A leucine juts from one helix of the Stage 0 sporulation protein A homolog from Roseburia sp. AM23-20, offering a hydrophobic knob for another protein to close around. That protein is the target here, and its partner is a 70-residue minibinder. Nothing has been tested at the bench: all structures and effects on binding are computed.

The target sequence: MILTVGKKSGKKTEDISFAGKRILLVEDHPLNVIVAKGLLEKKQFEVVTAENGRKAVELVENFPEYYFDAVLMDIRMPVLDGIGAARELRALDREDVKDLPIIAMTANAGEEDRKQTREAGMNEHLAKPIDPKLLYATLQKFILS

The starting binder: SDEARRLIRALRDGSADYDEAYALVRIFLREFYSPELLDDFDEWAARHPRDSPDAIEEIADWLERRVGGQ

In silico complex, binder last:
Amino acid sequence: MILTVGKKSGKKTEDISFAGKRILLVEDHPLNVIVAKGLLEKKQFEVVTAENGRKAVELVENFPEYYFDAVLMDIRMPVLDGIGAARELRALDREDVKDLPIIAMTANAGEEDRKQTREAGMNEHLAKPIDPKLLYATLQKFILS
Amino acid sequence: SDEARRLIRALRDGSADYDEAYALVRIFLREFYSPELLDDFDEWAARHPRDSPDAIEEIADWLERRVGGQ
């Protein structure tokens, strides 16, 4: 007789682990960096930060292919904004950046913003302030599927 | 915790507006502490003027008293 202890199938966002996954967080406001980084590390991400779009592009260029599993990127930043950074990332002569998930963070999550981010090569957008449940569900969709 | 100390310092540096600071502190308390502490914060904030020139500093002071331990 084989006894099987059944467990409910199904995975909730609070049970998700991103151990071994790396994310590039692109955000110029210290308060937002602290909260977003904390949320990501709570789910075991390794987090690298960039303070603007220029630094984000430089980091990806200087790291090995497939080093980052996703980019979480604010739209409005000094030096190079998130739209410009996404375009530059997609234009790099590297295989990994073709399918690298780029998730925008925006104060305005309307249809106009969605069109603009999609045209720049971003995969999804999240409204600020970031809802932790939506953040984790979005990252699960693009990284763990 | 180091994250709490960094948050308190960032609040005091004065770069965020009140609505942003309030929302981020609420997320921080919910995710890293408890619903009870979040309720305490909301009750405290309801009694403290948001349009005061010191409103964000008062949030930082409140946070330091509750979670800013060594």
């Amino acid at each position: 007789m084989i006894l099987t202890v059944g467990k409910k199938s199904g995975k909730k966002t609070e049970d998700i682990s991103f151990a071994g996954k790396r994310i590039l967080l692109v955000e110029d406001h210290p308060l937002n960096v602290i909260v977003a980084k904390g949320l990501l590390e709570k789910k075991q991400f390794e987090v690298v930060t960039a303070e603007n779009g220029r630094k984000a592009v430089e980091l990806v260029e200087n790291f090995p292919e497939y080093y980052f599993d996703a980019v979480l990127m604010d739209i409005r930043m000094p030096v190079l904004d998130g739209i410009g950074a996404a375009r530059e990332l997609r234009a790099l002569d590297r295989e990994d950046v073709k399918d690298l998930p780029i998730i925008a963070m925006t104060a305005n999550a309307g249809e106009e913003d969605r069109k603009q981010t999609r045209e720049a090569g971003m995969n999804e957008h999240l409204a600020k302030p970031i809802d932790p449940k939506l953040l984790y569900a979005t990252l699960q969709k693009f990284i763990l599927s | 915790s180091d994250e709490a100390r960094r948050l308190i310092r960032a609040l005091r540096d004065g770069s965020a507006d009140y609505d942003e600071a309030y929302a981020l502190v609420r997320i921080f308390l919910r995710e890293f502490y408890s619903p009870e502490l979040l309720d305490d914060f909301d009750e405290w904030a309801a009694r403290h003027p948001r349009d005061s020139p010191d409103a964000i500093e008062e949030i930082a002071d409140w946070l330091e008293r509750r979670v800013g331990g060594q």

The knob is target Leu31. Along the same helix lie Asn32, Ile34, Val35, Gly38, Leu39, Glu41 and Lys42, with His29 in a neighboring loop and Pro129 and Pro132 to one side. The binder meets this surface with its first two helices. Each design is made from the best one so far, called the reference, and compared with it. All changes are in the binder.

The first design carries Glu3→Leu in helix 1, where the glutamate lies close to the like charge of target Glu41. Toward the target, the variant is predicted to be by far the stronger binder, and it becomes the reference. Leu3 packs against target Ile34 and Gly38. Glycine leaves an open patch on a helix that a neighbor's side chain can cover, so the change probably both removes a repulsion and buries hydrophobic surface.

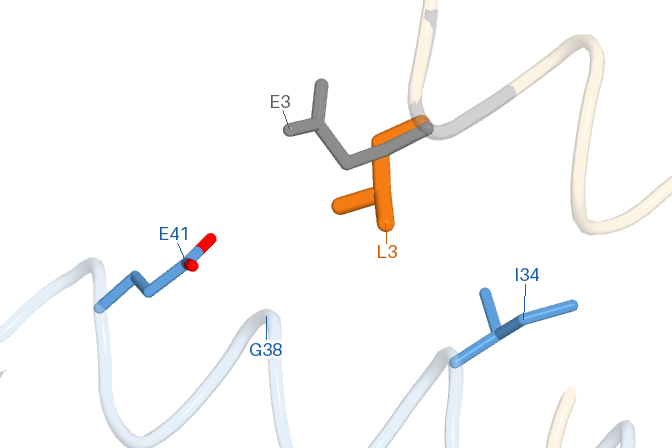
Glu3→Leu beside target Ile34, Gly38 and Glu41, with the old side chain in gray, the new one in orange and target residues in blue. In every panel, a dashed line is a polar contact in that particular model; some don't hold up in repeat predictions, and the text doesn't count them.

Leu24→Ser alters a helix 2 residue that rests on target Leu31 and Val35. The model reports impaired binding. Serine still reaches Leu31 but leaves Val35 to binder Ile27, and binder Glu20 stops packing against target His29. The short side chain likely fills too little of the space the leucine occupied.

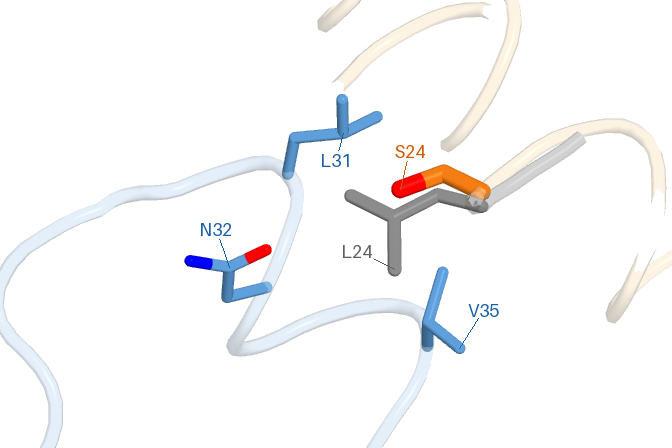
Leu24→Ser with target Leu31, Asn32 and Val35.

Leu24→Trp puts a double ring in place of the same leucine, between target Leu31 and Val35. Against the reference, it likely loses on binding by a wide margin. Tryptophan keeps both contacts, adds target Asn32 and Ile130, and forms a hydrogen bond with Asn32, while binder Glu20 again loses its packing on His29. These contacts alone do not explain the loss, though a rigid ring this large may disturb the seating of the helix.

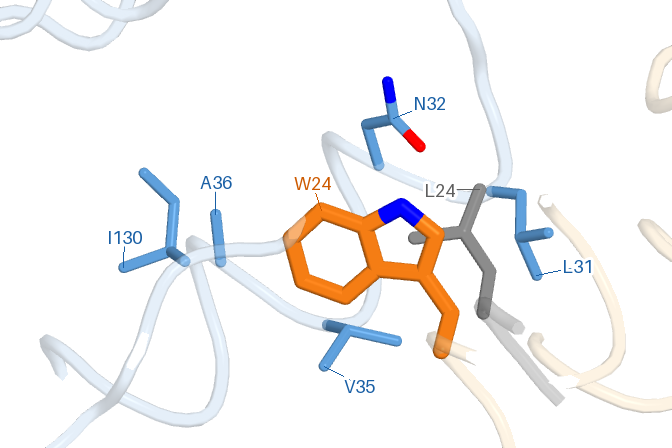
Leu24→Trp with target Leu31, Asn32, Val35 and Ile130.

Leu3→Gln returns to the residue covering target Ile34 and Gly38. The change is expected to make a poorer binder. Glutamine only grazes those two residues, and elsewhere binder Arg30 comes near the like charge of target Lys133. Since glutamine is neutral, the result suggests that leucine contributes nonpolar packing beyond simply removing the original negative charge.

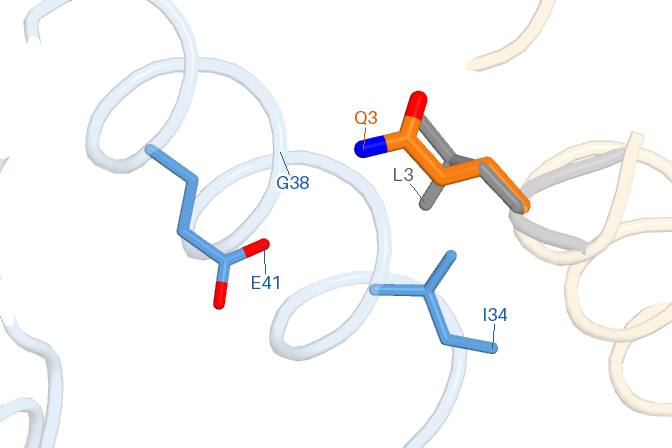
Leu3→Gln with target Ile34, Gly38 and Glu41.

Leu7→Tyr falls one turn along helix 1, where the leucine touches target Leu31 and Ile34. In the model, it greatly weakens the association. Tyrosine retains those partners and reaches Val35, but binder Leu3 comes away from Ile34 and Gly38, and binder Arg6 from Ile34. The ring seems to act as a wedge, gaining contact for itself at its neighbors' expense.

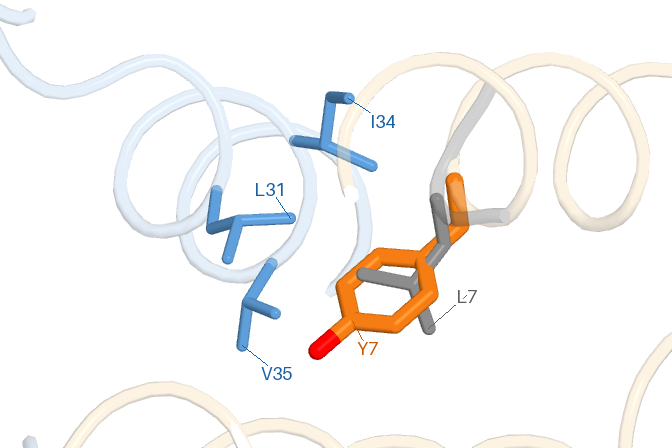
Leu7→Tyr with target Leu31, Ile34 and Val35.

Leu3→Val shortens the side chain over target Ile34 and Gly38 while keeping it hydrophobic. This variant is computed to be the weaker binder. Valine hardly reaches either residue, and binder Leu7 loses its contact with Ile34. Reach evidently matters along with hydrophobicity, and valine's branch next to the backbone is also less favorable in a helix.

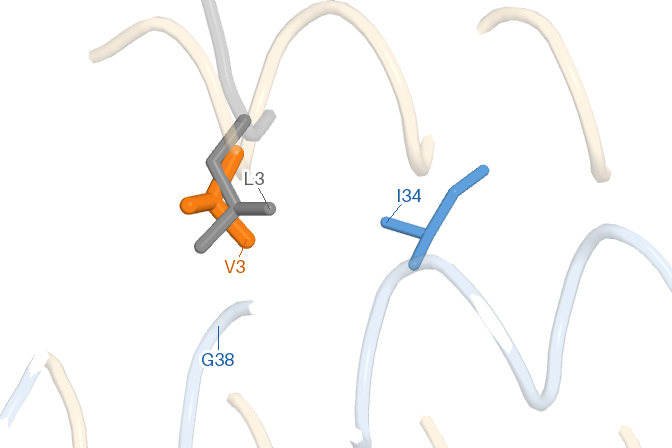
Leu3→Val with target Ile34 and Gly38.

Glu31→Asp trims a methylene from a helix 2 residue with several roles. The binder's glutamate lies against target Leu39 and Pro132, and engages target Lys42 through a salt bridge and a hydrogen bond involving the backbone. The prediction is severely impaired binding. The model cannot place this binder with confidence, so no new contacts can be described. Aspartate keeps the charge, but plausibly lacks the length to cover the nonpolar residues and meet the lysine at once.

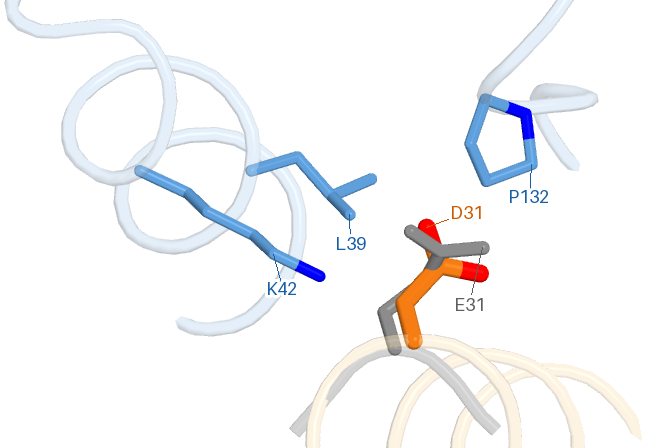
Glu31→Asp with target Leu39, Lys42 and Pro132.

Leu24→Ala leaves just a methyl group where leucine meets target Leu31 and Val35. Against the reference, it is a likely loser on binding. Alanine behaves much as serine did, touching only Leu31 while binder Ile27 takes up Val35. Because alanine is nonpolar and suits a helix, the shared loss points to missing volume more than to serine's hydroxyl.

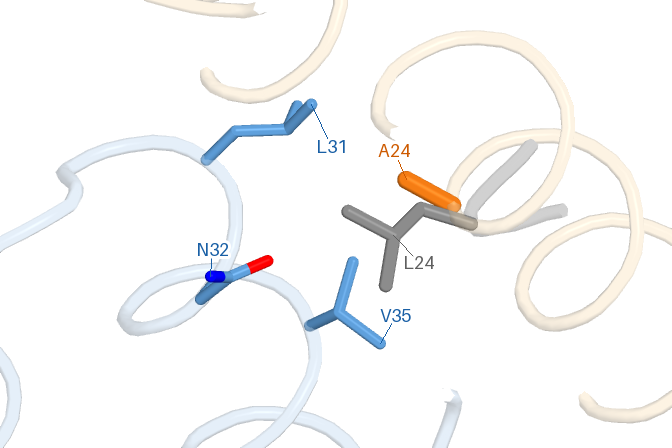
Leu24→Ala with target Leu31, Asn32 and Val35.

The next design combines Ala10→Asp, Leu11→Tyr and Arg30→Gln. In the reference, Ala10 and Leu11 both sit against target Leu31, and Arg30 brushes target Pro132. Together the changes are predicted to make a much poorer binder. No reliable arrangement of the complex emerges. A charge and a bulky ring beside the hydrophobic knob are both plausible causes, but the effects of the three changes cannot be separated.

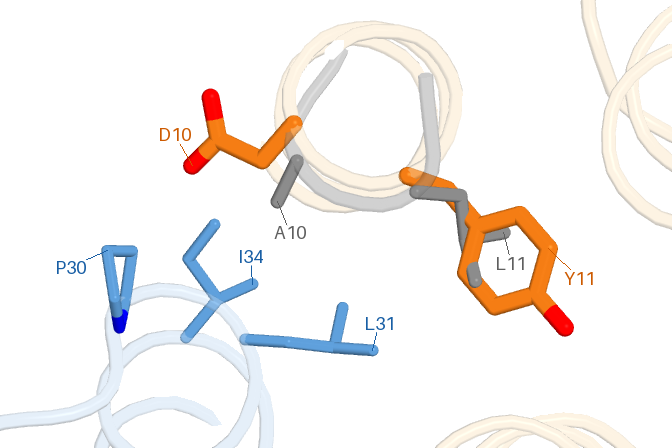
Ala10→Asp and Leu11→Tyr with target Pro30, Leu31 and Ile34.

Leu7→Phe, Ser15→Asp and Glu20→Arg also come together. Leu7 contacts target Leu31 and Ile34, the loop residue Ser15 makes a backbone hydrogen bond with target His29, and Glu20 both packs against and hydrogen-bonds to that histidine. The set sharply weakens the modelled association. Arg20 preserves the glutamate's contacts, Asp15 scarcely meets His29, and binder Ala10 gains target Pro30. Phe7 extends to Val35 while binder Leu3 and Arg6 lose their packing, just as with tyrosine. That resemblance casts suspicion on the ring without isolating it.

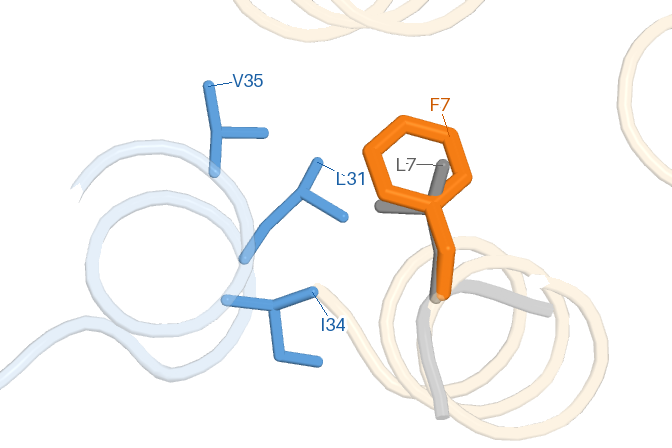
Leu7→Phe with target Leu31, Ile34 and Val35.

Ala10→Trp, made alone, enlarges the small helix 1 residue that rests on target Leu31. The variant is predicted to be much the weaker binder. Its position on the target is too uncertain to read contacts from. The alanine probably marks a point of close approach, with no room for an indole ring.

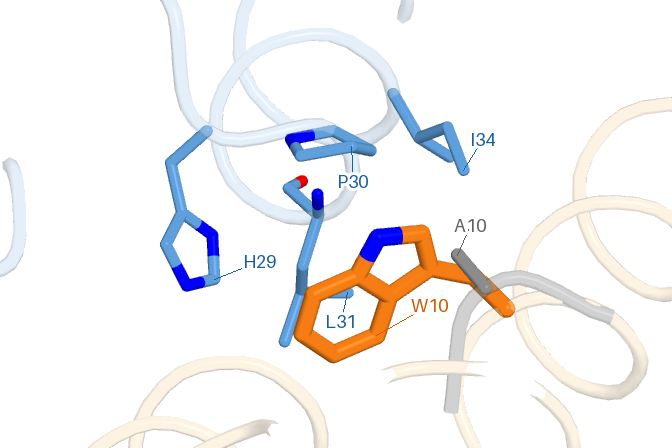
Ala10→Trp with target His29, Pro30, Leu31 and Ile34.

Another design joins Leu3→Lys, Glu20→Asp and Leu24→Asp, replacing the residues that contact target Ile34 and Gly38, His29, and Leu31 and Val35, respectively. The calculation gives impaired binding. Lys3 trades its packing for a salt bridge with target Glu41, Asp20 leaves His29 and only skims Leu31, and Asp24 stays against Leu31 and Val35. Elsewhere, binder Ile27 gains Val35, binder Arg6 moves away from the like charge of target Lys37, and binder Phe32 loses Lys42. The new salt bridge apparently cannot pay for the combined costs, which may include holding a carboxylate against nonpolar side chains.

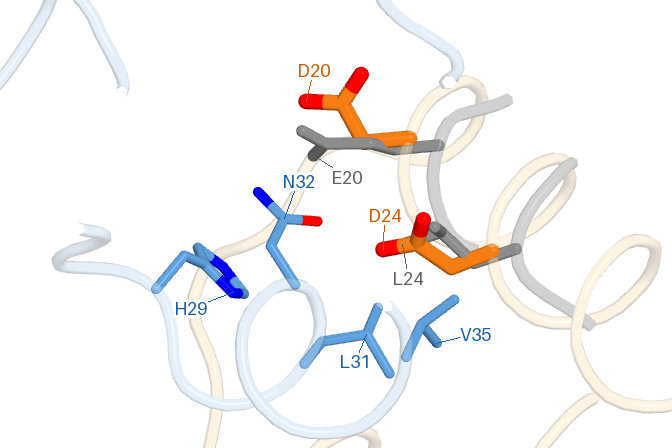
Leu24→Asp and Glu20→Asp with target His29, Leu31, Asn32 and Val35.

Leu24→Gln places an amide at the position lying on target Leu31 and Val35. Against the reference, it likely wins on binding, and it is carried forward alongside Leu3. Glutamine keeps both contacts and adds a hydrogen bond to target Asn32. Binder Ile27 gains Val35, while Glu20 gives up packing on His29. Tryptophan made a hydrogen bond to Asn32 too, so the advantage probably lies in doing so with a slim, flexible side chain that still covers the nonpolar surface.

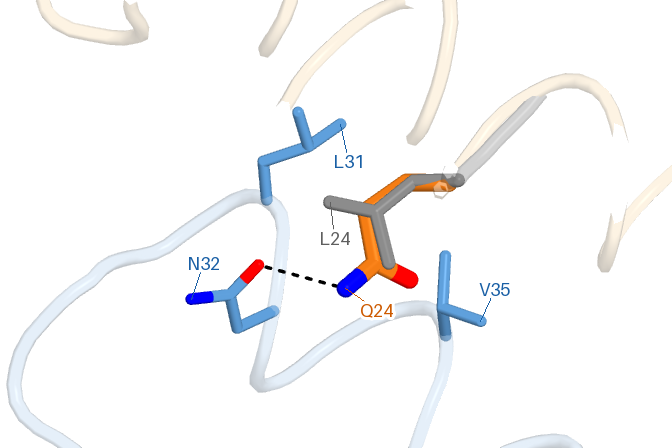
Leu24→Gln with target Leu31, Asn32 and Val35.

Glu20→Leu replaces a helix 2 residue that, in the new reference, also hydrogen-bonds to target Asn32. The change is expected to yield a poorer binder. Leucine packs against target His29 and Leu31, but its side chain cannot form a hydrogen bond. In this setting, the added packing seems to be worth less than the polar contact it replaces.

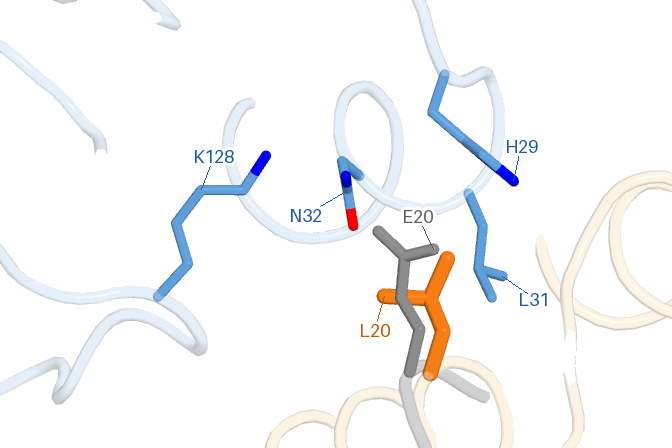
Glu20→Leu with target His29, Leu31 and Asn32.

Gln24→Tyr exchanges the residue that covers target Leu31 and Val35 and bonds to Asn32. It weakens the computed association greatly. Tyrosine touches all three and target Pro129, but makes no hydrogen bond to Asn32. Binder Glu20 loses its own bond to that residue, and binder Ile27 shifts from Val35 to Pro132. As with tryptophan, an aromatic ring appears too bulky to sit here without displacing its neighbors.

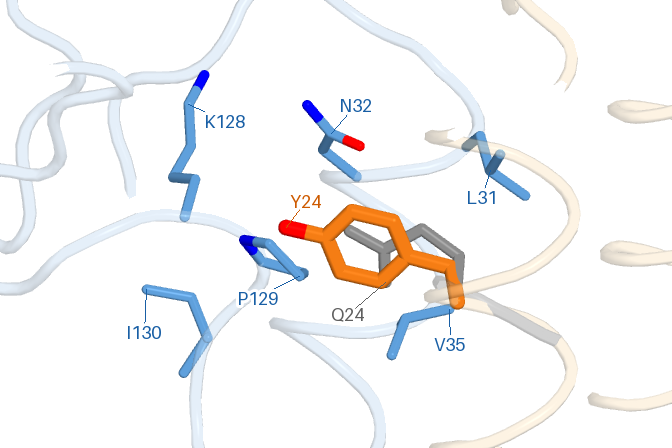
Gln24→Tyr with target Leu31, Asn32, Val35 and Pro129.

Ile27→Trp acts a turn farther along helix 2, where isoleucine lies on target Val35 and Leu39. This variant is predicted to bind far more weakly than the reference. The model finds no convincing way to seat it. The space beside these aliphatic residues likely suits a compact side chain and cannot take a broad, flat ring.

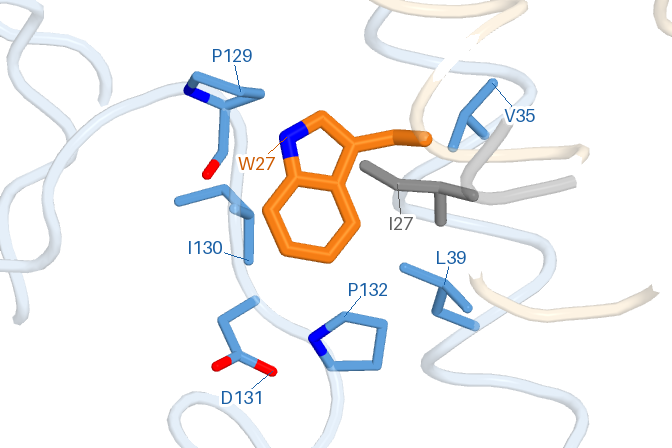
Ile27→Trp with target Val35, Leu39, Pro129 and Pro132.

Glu20→Leu reappears, now with Ala23→Asp and Phe28→Ile. Glu20 bonds to target Asn32, Ala23 touches target Pro129, and Phe28 has no lasting contact with the target. The model reports improved binding, and all three changes enter the reference. Leu20 again packs against His29 and Leu31, Asp23 stays on Pro129, and Ile28 gains target Val35, although binder Leu7 loses Ile34. Since Glu20→Leu alone was unfavorable, the gain presumably depends on one or both of its companions. The new contact with Val35 is an attractive explanation, but no design tests it separately.

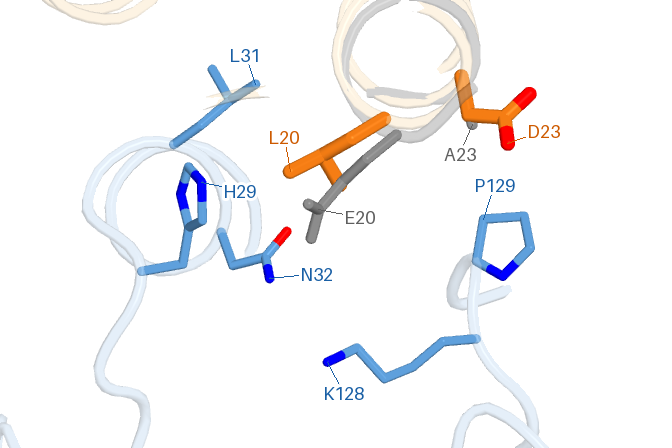
Glu20→Leu and Ala23→Asp with target His29, Leu31, Asn32, Lys128 and Pro129.

Gln24→Ser shortens the residue that spans target Leu31, Val35 and Asn32. Against this reference, it likely ties on binding, and glutamine is retained. Serine touches only Leu31, losing both Val35 and the hydrogen bond, so the contacts do not account for the tie. Serine was unfavorable in an earlier background, and the newer neighbors, such as Ile28 on Val35, may make position 24 less critical.

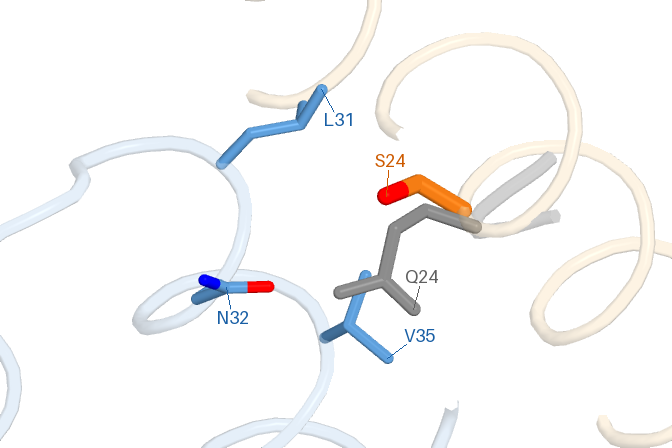
Gln24→Ser with target Leu31, Asn32 and Val35.

The best design overall therefore carries Glu3→Leu, Glu20→Leu, Ala23→Asp, Leu24→Gln and Phe28→Ile. It is predicted to bind far better than the starting binder, and its interface is modelled with confidence.

Its sequence: SDLARRLIRALRDGSADYDLAYDQVRIILREFYSPELLDDFDEWAARHPRDSPDAIEEIADWLERRVGGQ

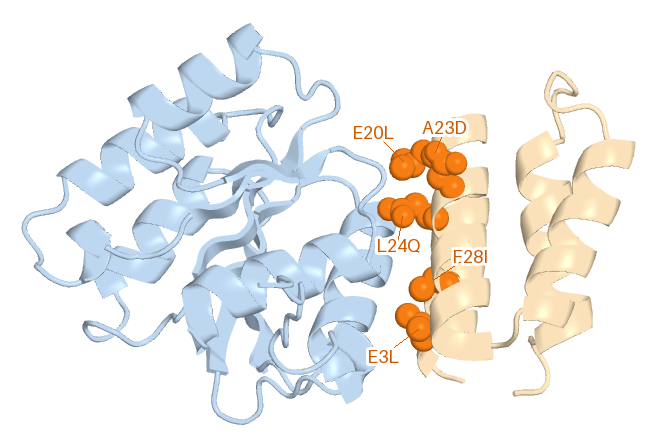
The final complex, with the target in pale blue, the binder in pale orange and the side chains that differ from the start as orange spheres.

For this target, the predictions favor a binder that lines the exposed helix with closely fitting, mostly aliphatic side chains. Target Leu31 is enclosed by a small Ala10, by Leu11 and Leu20, and by the stem of Gln24. Binder Ile27 and Ile28 cover target Val35, while Ile27 and Phe32 cover Leu39. Leucine is the preferred residue among those tried at positions 3 and 7, although neither keeps steady target contact in the final model, where Arg6 covers Ile34.

Polar groups are favored where they can reach a partner. Binder Glu31 appears to need its full length to lie on Leu39 and Pro132 and pair with Lys42, and Ser15 makes a backbone hydrogen bond with His29. Glutamine at 24 supplies an amide for Asn32, though serine does as well in the final background. Leu20 is supported only in the company of Asp23 and Ile28. The predictions argue against a negative charge at position 3 near target Glu41, against shortening Glu31, and most consistently against large aromatic rings at positions 7, 10, 24 and 27, even where a ring touches more of the target.